Researcher: The target is a DUF7041 domain-containing protein from Entelegynae spiders, possibly just one domain of it: MEEVSEVKIPAFTPSDPSMWFTMLESTFEIAVPKPITTFRTKYNHCFVSLPSETAMSVRDIIISPEKTDPYAQLKSEIISRCGENKTQELLVGEQHLDR

The starting binder is a nanobody, numbered sequentially along its chain: QVQLQESGGGLEQAGDSLRLSCAASGLTSSYYGTGWFRQAPGKEREFVAYIPSVRDFTYYTNSVKGRFTISRDNAKNTVYLQMNSLKPEDTAVYYCARSDFLTPLTDPETYDYWGQGTQVTVSS

Predicted starting complex, target first:
Amino acid sequence: MEEVSEVKIPAFTPSDPSMWFTMLESTFEIAVPKPITTFRTKYNHCFVSLPSETAMSVRDIIISPEKTDPYAQLKSEIISRCGENKTQELLVGEQHLDR
Amino acid sequence: QVQLQESGGGLEQAGDSLRLSCAASGLTSSYYGTGWFRQAPGKEREFVAYIPSVRDFTYYTNSVKGRFTISRDNAKNTVYLQMNSLKPEDTAVYYCARSDFLTPLTDPETYDYWGQGTQVTVSS
């Protein structure tokens, strides 16, 4: 009896973590056998998917998560610490794949 | 449901080694974390070490780094705490705890299942 839905999560994208979380959350909504809805399960999938460098950059959050919604906290901190460094709107528009 | 059984506690001399085991039984998910905590008389329960069921992302409290090693055997559903270079200050009841959460959690309130504890006493 499976307690955890199987999902196929795209690789983390350090240059655009906000978009990655959008894709991650879309994956949760269509997960089989049922949508992933609890913050613990969302957190777990996020945790498993992070590169080691990204996990280390938010280590303080990982080892002392807030009690109310640790997934929302982790998401916000990853976007803030990784995405705002030098993340550009290099992907502005739908066809900016050559840059 | 999930039940945890610690074993391996005992009386040791300072400088000795001891290995604790935490065997789990019952239905468990693939994603979980196991923590070791300890409680000395008159003190609050404190975090010692953590290991998730996936990834090699262990975490230790500063006072045990380099002396204690947490490890897992997923096939036996067992987590170990190897305690080397024991000190009298390591004297405590040691508890293992399990959560369906993969983060290295230092807060006992985030753990769903607890063992009954095993006494470790280190004399000088």
């Amino acid at each position: 009896m499976e307690e955890v839905s199987e999902v196929k999560i795209p690789a983390f994208t350090p240059s655009d973590p906000s978009m990655w979380f959008t894709m991650l959350e879309s994956t949760f909504e269509i997960a089989v056998p049922k949508p992933i809805t609890t913050f613990r399960t969302k957190y777990n999938h996020c945790f498993v998917s992070l590169p080691s460098e990204t996990a280390m950059s938010v280590r303080d959050i990982i080892i002392s998560p807030e009690k109310t919604d640790p997934y929302a906290q982790l998401k916000s901190e990853i976007i803030s610490r990784c995405g705002e460094n030098k993340t550009q709107e290099l992907l502005v528009g739908e066809q900016h794949l050559d840059r | 449901q999930v039940q945890l059984q610690e074993s391996g506690g005992g009386l040791e001399q300072a400088g000795d080694s001891l290995r604790l085991s935490c065997a789990a039984s019952g239905l468990t998910s693939s994603y979980y974390g196991t923590g070791w905590f300890r409680q000395a008389p008159g003190k609050e329960r404190e975090f010692v070490a953590y290991i998730p069921s996936v990834r090699d992302f262990t975490y230790y409290t500063n006072s045990v780094k380099g002396r204690f090693t947490i490890s897992r055997d997923n096939a036996k559903n067992t987590v170990y705490l190897q305690m080397n270079s024991l000190k009298p200050e390591d004297t405590a009841v040691y508890y293992c705890a399990r959560s369906d959460f993969l983060t290295p959690l230092t807060d006992p309130e985030t753990y769903d299942y607890w063992g009954q504890g095993t006494q470790v006493t280190v004399s000088s």

Where do they meet?

Modeller: Mainly along the target's helical residues Arg40, Tyr43, Asn44, Phe47 and Ile63 and neighbouring loops, which face the binder's CDR2 and CDR3. Every structure and outcome here is computed, not measured.

Researcher: Could the replacement Ser99Leu, in CDR3, boost binding?

Modeller: Yes, it likely does, and it becomes the best design so far. Serine hydrogen-bonds to the target's Arg40, which leucine only grazes. Elsewhere, the binder's Val54 and Phe57 gain packing while Thr103 and Pro104 each lose a contact, so the benefit may be indirect.

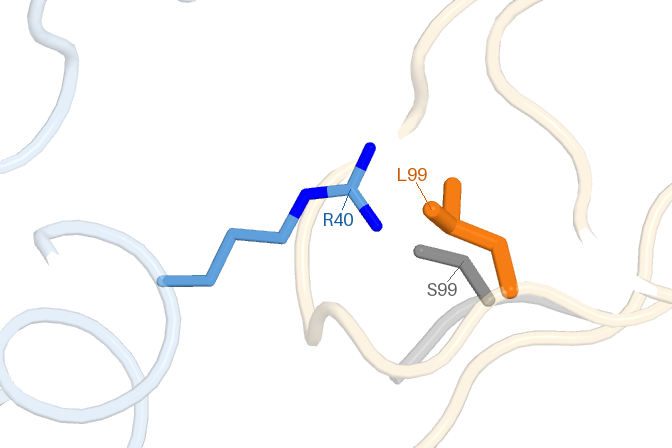
Ser99Leu beside Arg40, with the old side chain gray, the new one orange and the target blue. These views use one predicted model apiece and draw its polar contacts as dashes; the description keeps to bonds found in a majority of the models.

Researcher: Up, down or flat: how does Thr28Tyr, in CDR1, affect binding?

Modeller: Down, by prediction. Threonine has no stable target contact, and the variant cannot be placed reliably, so the cause is unclear.

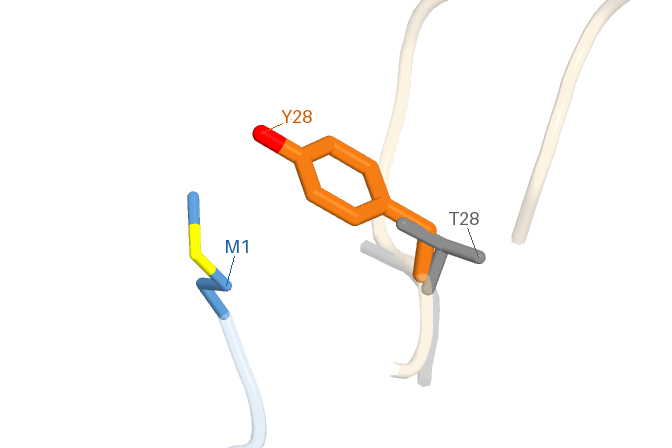
Thr28Tyr with the target's Met1.

Researcher: With Tyr31Phe, also in CDR1, would the binder hold on more firmly?

Modeller: No, it is expected to hold about as firmly, so Tyr31 stays. Both rings rest against the target's Asn44 and Val48, suggesting the hydroxyl adds little.

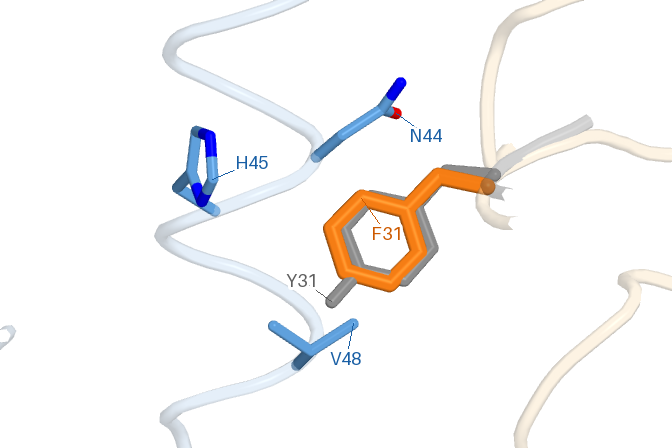
Tyr31Phe with the target's Asn44, His45 and Val48.

Researcher: Briefly: Ser29Asp in CDR1 plus Tyr59Ser in CDR2, and binding?

Modeller: No predicted effect, so neither is kept. Binder position 29 makes no steady contact either way. At 59, serine touches the target's Ile63 as tyrosine does and adds a hydrogen bond to its backbone.

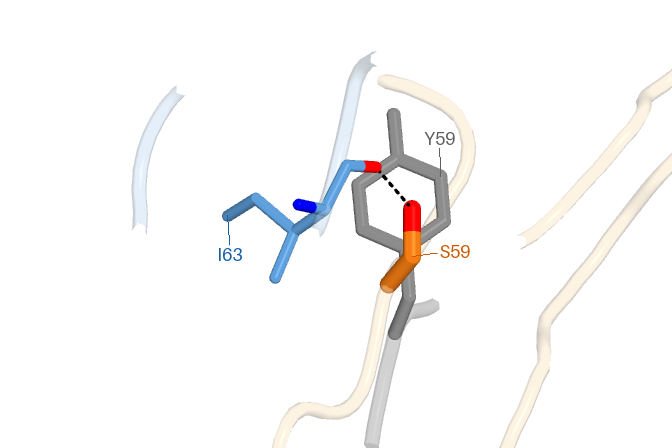
Tyr59Ser with the target's Ile63.

Researcher: Does Leu99Phe undermine the best design so far?

Modeller: Yes, predicted binding weakens. Leucine brushes the target's Arg40, while phenylalanine yields no trustworthy arrangement. The rigid ring may be too bulky here.

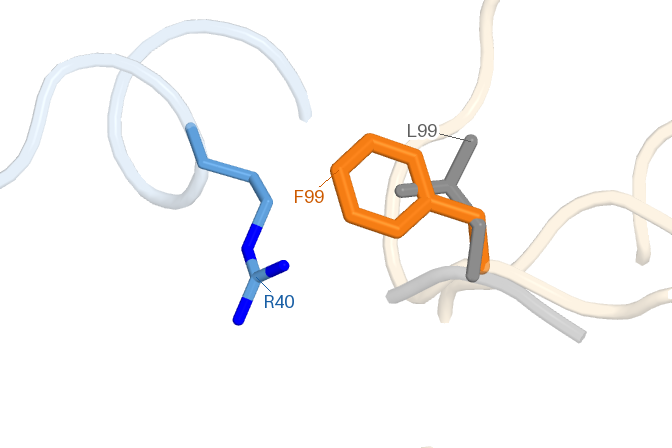
Leu99Phe with the target's Arg40.

Researcher: Would Leu102Glu, in CDR3, outcompete the best design so far?

Modeller: No, it is predicted to lose. Leucine lies against the target's Asn44 and Phe47, and its backbone hydrogen-bonds to Asn44. The variant's placement is uncertain, but burying a charge beside an aromatic ring is probably costly.

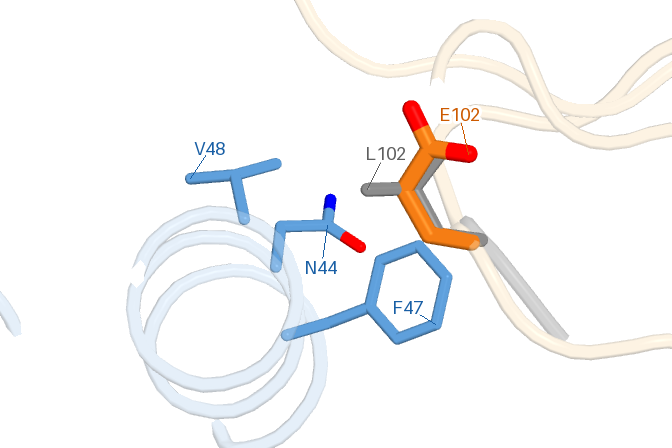
Leu102Glu with the target's Asn44, Phe47 and Val48.

Researcher: Could Ser29Arg with Thr103Phe, in CDR3, boost binding?

Modeller: No, they likely reduce it sharply, leaving no dependable model of the complex. The binder's Ser29 has no steady partner, but Thr103 fits against the target's Tyr43 and Pro65 and hydrogen-bonds to the Ile62 backbone. Phenylalanine lacks that hydroxyl, though this round cannot separate the two replacements.

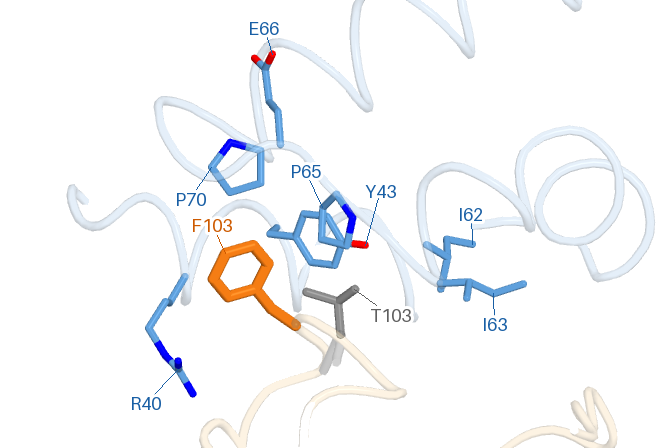
Thr103Phe among target residues including Tyr43, Ile62 and Pro65.

Researcher: Up, down or flat for Arg55Phe, in CDR2?

Modeller: Far down, in the prediction. Arginine hydrogen-bonds to the backbone of the target's Phe47 and Leu50 and leans on Phe47 and Ala55. The variant finds no convincing position, perhaps because a phenyl ring cannot donate those bonds.

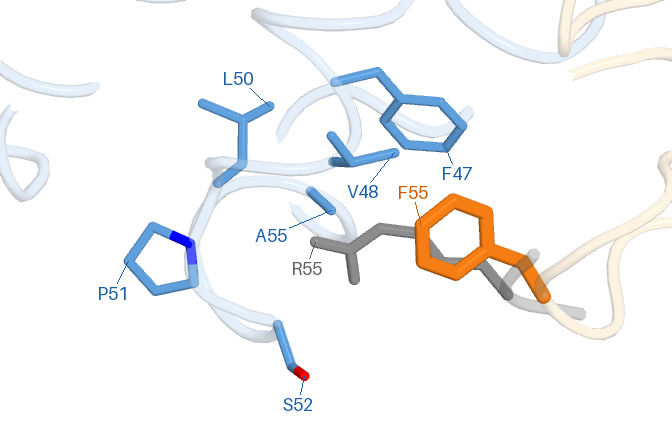
Arg55Phe among target residues including Phe47, Leu50 and Ala55.

Researcher: With Phe101Leu, in CDR3, would the grip be firmer?

Modeller: Yes, the modelled grip is firmer, making this the best design so far. Phenylalanine touches the target's Phe39, Arg40, Tyr43 and Pro70, whereas leucine keeps only Arg40 and Tyr43. Lost contacts don't explain a gain, but the smaller side chain may settle in more easily.

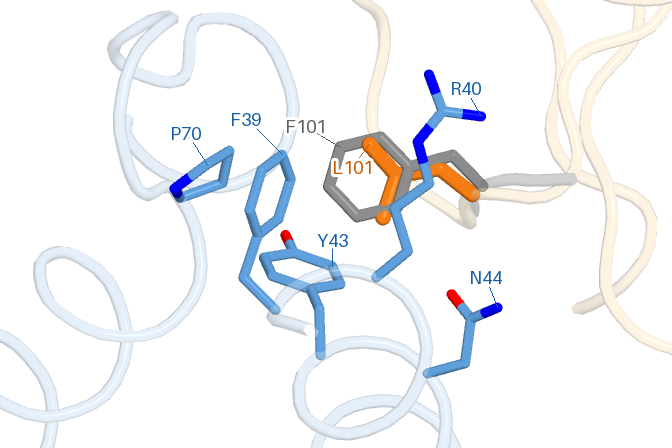
Phe101Leu with the target's Phe39, Arg40, Tyr43, Asn44 and Pro70.

Researcher: Briefly: Arg55Lys and binding?

Modeller: It is predicted to impair it. Lysine keeps the charge and touches the target's Phe47 and Val48, but loses the backbone bonds to Phe47 and Leu50. Elsewhere, the binder's Phe57 and Pro104 lose some packing, while Asp107 pairs with the target's Lys67. Arginine's forked hydrogen-bonding tip seems to matter beyond its charge.

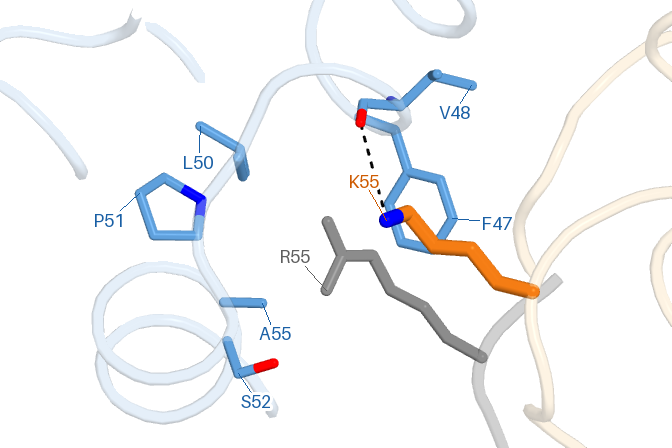
Arg55Lys among target residues including Phe47, Val48 and Leu50.

Researcher: Does Leu105Gly, in CDR3, undermine the best design so far?

Modeller: Yes, severely, according to the prediction. Leucine only skims the target's Arg40, Pro65, Glu66, Lys67 and Pro70. Glycine makes no lasting contact, and the binder's Pro104 comes away from Pro65. The added flexibility may loosen the loop.

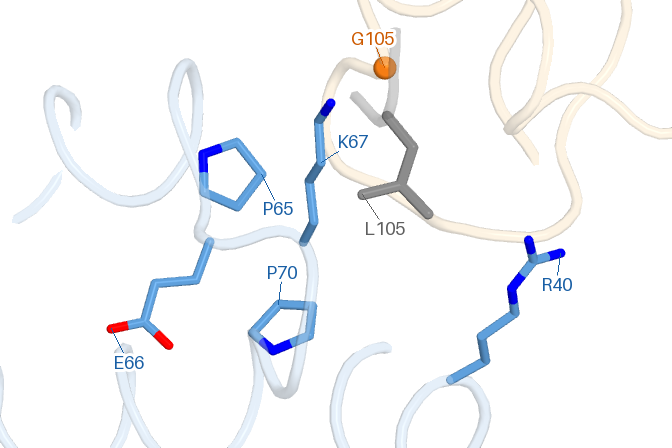
Leu105Gly with the target's Arg40, Pro65, Glu66, Lys67 and Pro70.

Researcher: Would Asp112Gln, in CDR3, outcompete the best design so far?

Modeller: No, it is expected to lose badly. Aspartate forms a salt bridge with the target's Arg40, while neutral glutamine has no stable partner. The binder's Asp100 and Thr110 also lose backbone hydrogen bonds to the target's Asn44 and Arg40, so the charge pair may anchor the loop.

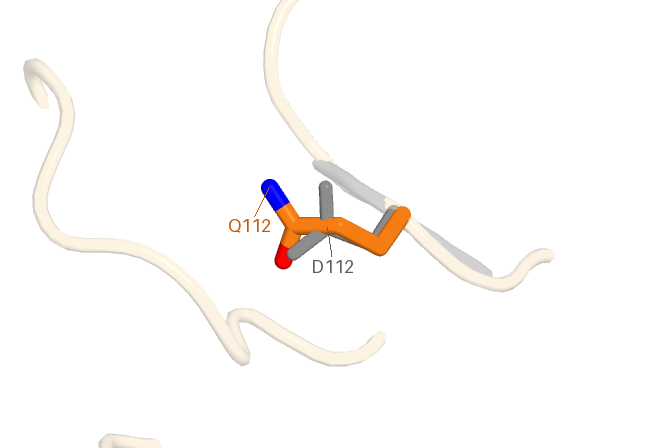
Asp112Gln, with the old binder laid onto the new pose and no target residue near enough to draw.

Researcher: Could Leu99Tyr boost binding?

Modeller: No, it likely reduces it greatly. Leucine's light touch on the target's Arg40 gives way to an unreliable placement, again suggesting that a ring fits poorly.

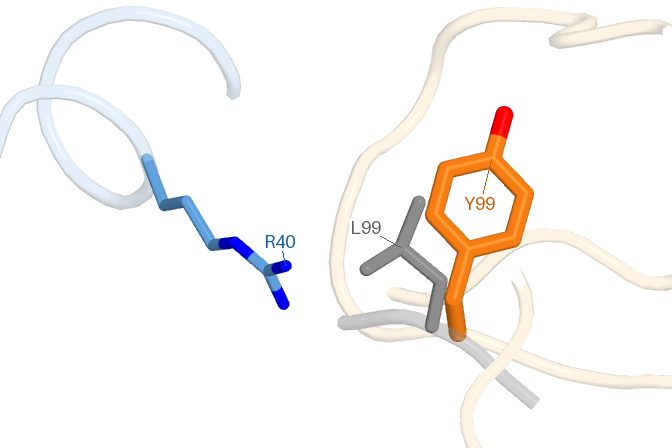
Leu99Tyr with the target's Arg40.

Researcher: Up, down or flat for Leu99Phe, now that the binder carries Leu101?

Modeller: Predicted binding goes far down. Phenylalanine presses on the target's Arg40 where leucine only grazes it, so closer contact need not help. The ring may distort CDR3.

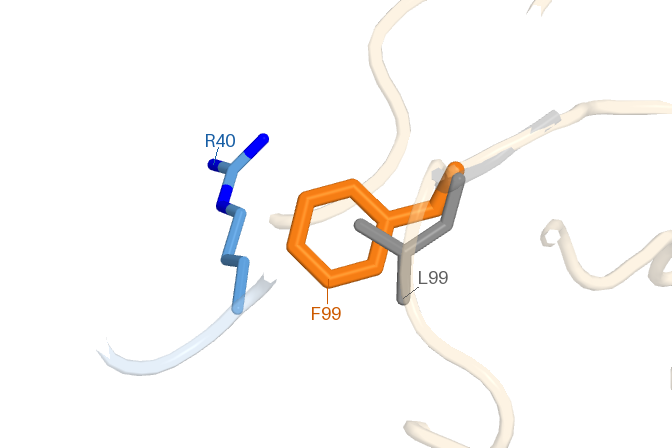
Leu99Phe with the target's Arg40.

Researcher: With Tyr31Phe and Phe57Ile, in CDR2, would the binder hold more firmly?

Modeller: No, the modelled hold is far weaker, with no clear placement. The binder's Tyr31 rests on the target's Asn44 and Val48, while Phe57 spans the target's Phe47, Ala55, Met56, Arg59, Ile62 and Ile63. Tyr31Phe alone was neutral earlier, so suspicion falls on isoleucine, which may not cover that largely hydrophobic patch.

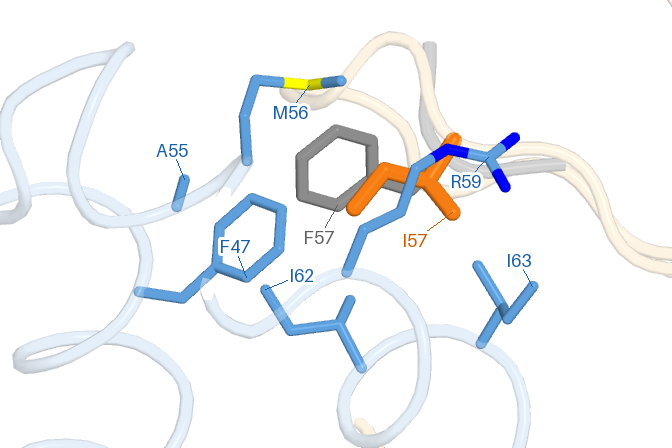
Phe57Ile laid onto the earlier design's pose, with the target's Phe47, Ala55, Met56, Arg59, Ile62 and Ile63.

Researcher: Briefly: Tyr31Phe with Tyr59Asn, and binding?

Modeller: The pair is predicted to improve it and becomes the best design so far. The binder's Phe31 keeps tyrosine's contacts with the target's Asn44 and Val48. Asn59 still touches the target's Ile63 and adds a backbone hydrogen bond, while Arg55 regains packing on the target's Ala55. The new bond may help, but serine made one in a pair that brought no gain, and neither replacement is isolated here.

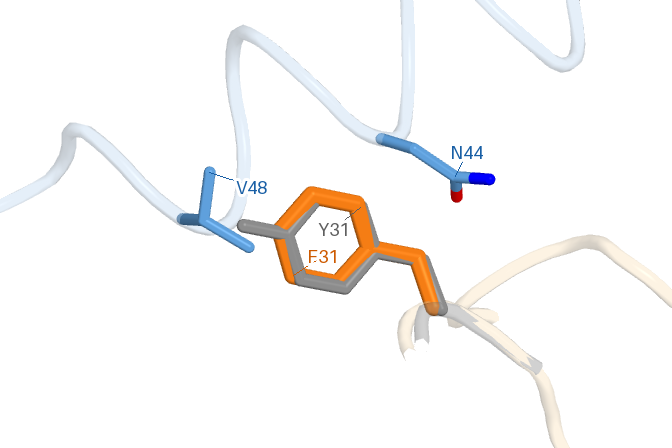
Tyr31Phe with the target's Asn44 and Val48.

Researcher: Does Leu99Val undermine the best design so far?

Modeller: No, it keeps pace in predicted binding, and leucine stays. Both just brush the target's Arg40. The binder's Asp107 gains a salt bridge to the target's Lys67, while Arg55 slips off the target's Ala55. Either modest aliphatic side chain seems to fit.

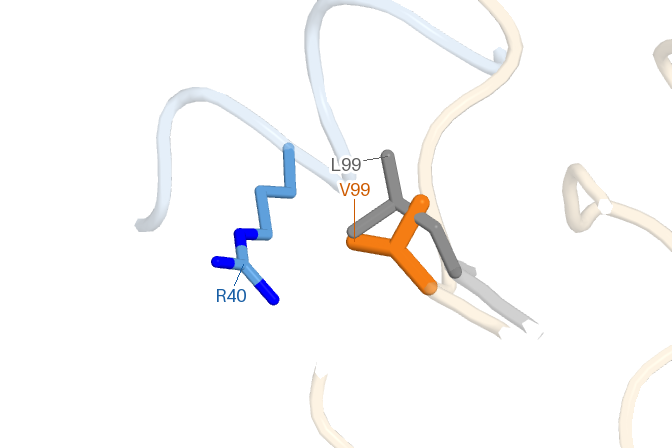
Leu99Val with the target's Arg40.

Researcher: Which design comes out best overall?

Modeller: The one carrying Tyr31Phe, Tyr59Asn, Ser99Leu and Phe101Leu. Its predicted binding is far better than the start's, with moderate confidence in the interface. Its sequence is: QVQLQESGGGLEQAGDSLRLSCAASGLTSSFYGTGWFRQAPGKEREFVAYIPSVRDFTNYTNSVKGRFTISRDNAKNTVYLQMNSLKPEDTAVYYCARLDLLTPLTDPETYDYWGQGTQVTVSS

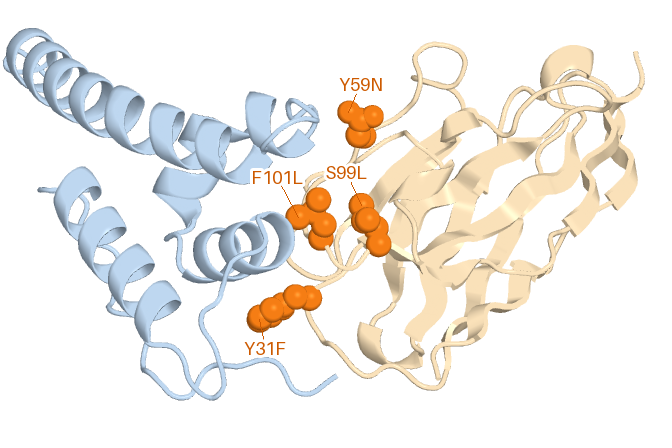
The final complex, with the target pale blue, the binder pale orange and the changed side chains as orange spheres.

Researcher: What does this target want from a binder?

Modeller: The predictions favor Asp112 opposite the target's Arg40, Arg55 bonding to the target's backbone at Phe47 and Leu50, and hydrophobic Leu102 against the target's Asn44 and Phe47. They also favor leucine at binder positions 101 and 105, and leucine or valine at 99. Evidence from paired replacements points more tentatively to a broad ring at 57, threonine at 103, and asparagine at 59 alongside phenylalanine at 31.

On the binder, they argue against aromatic rings at 99, tyrosine at 28, glutamate at 102, glycine at 105, neutralizing Asp112, and swapping out Arg55, even for lysine.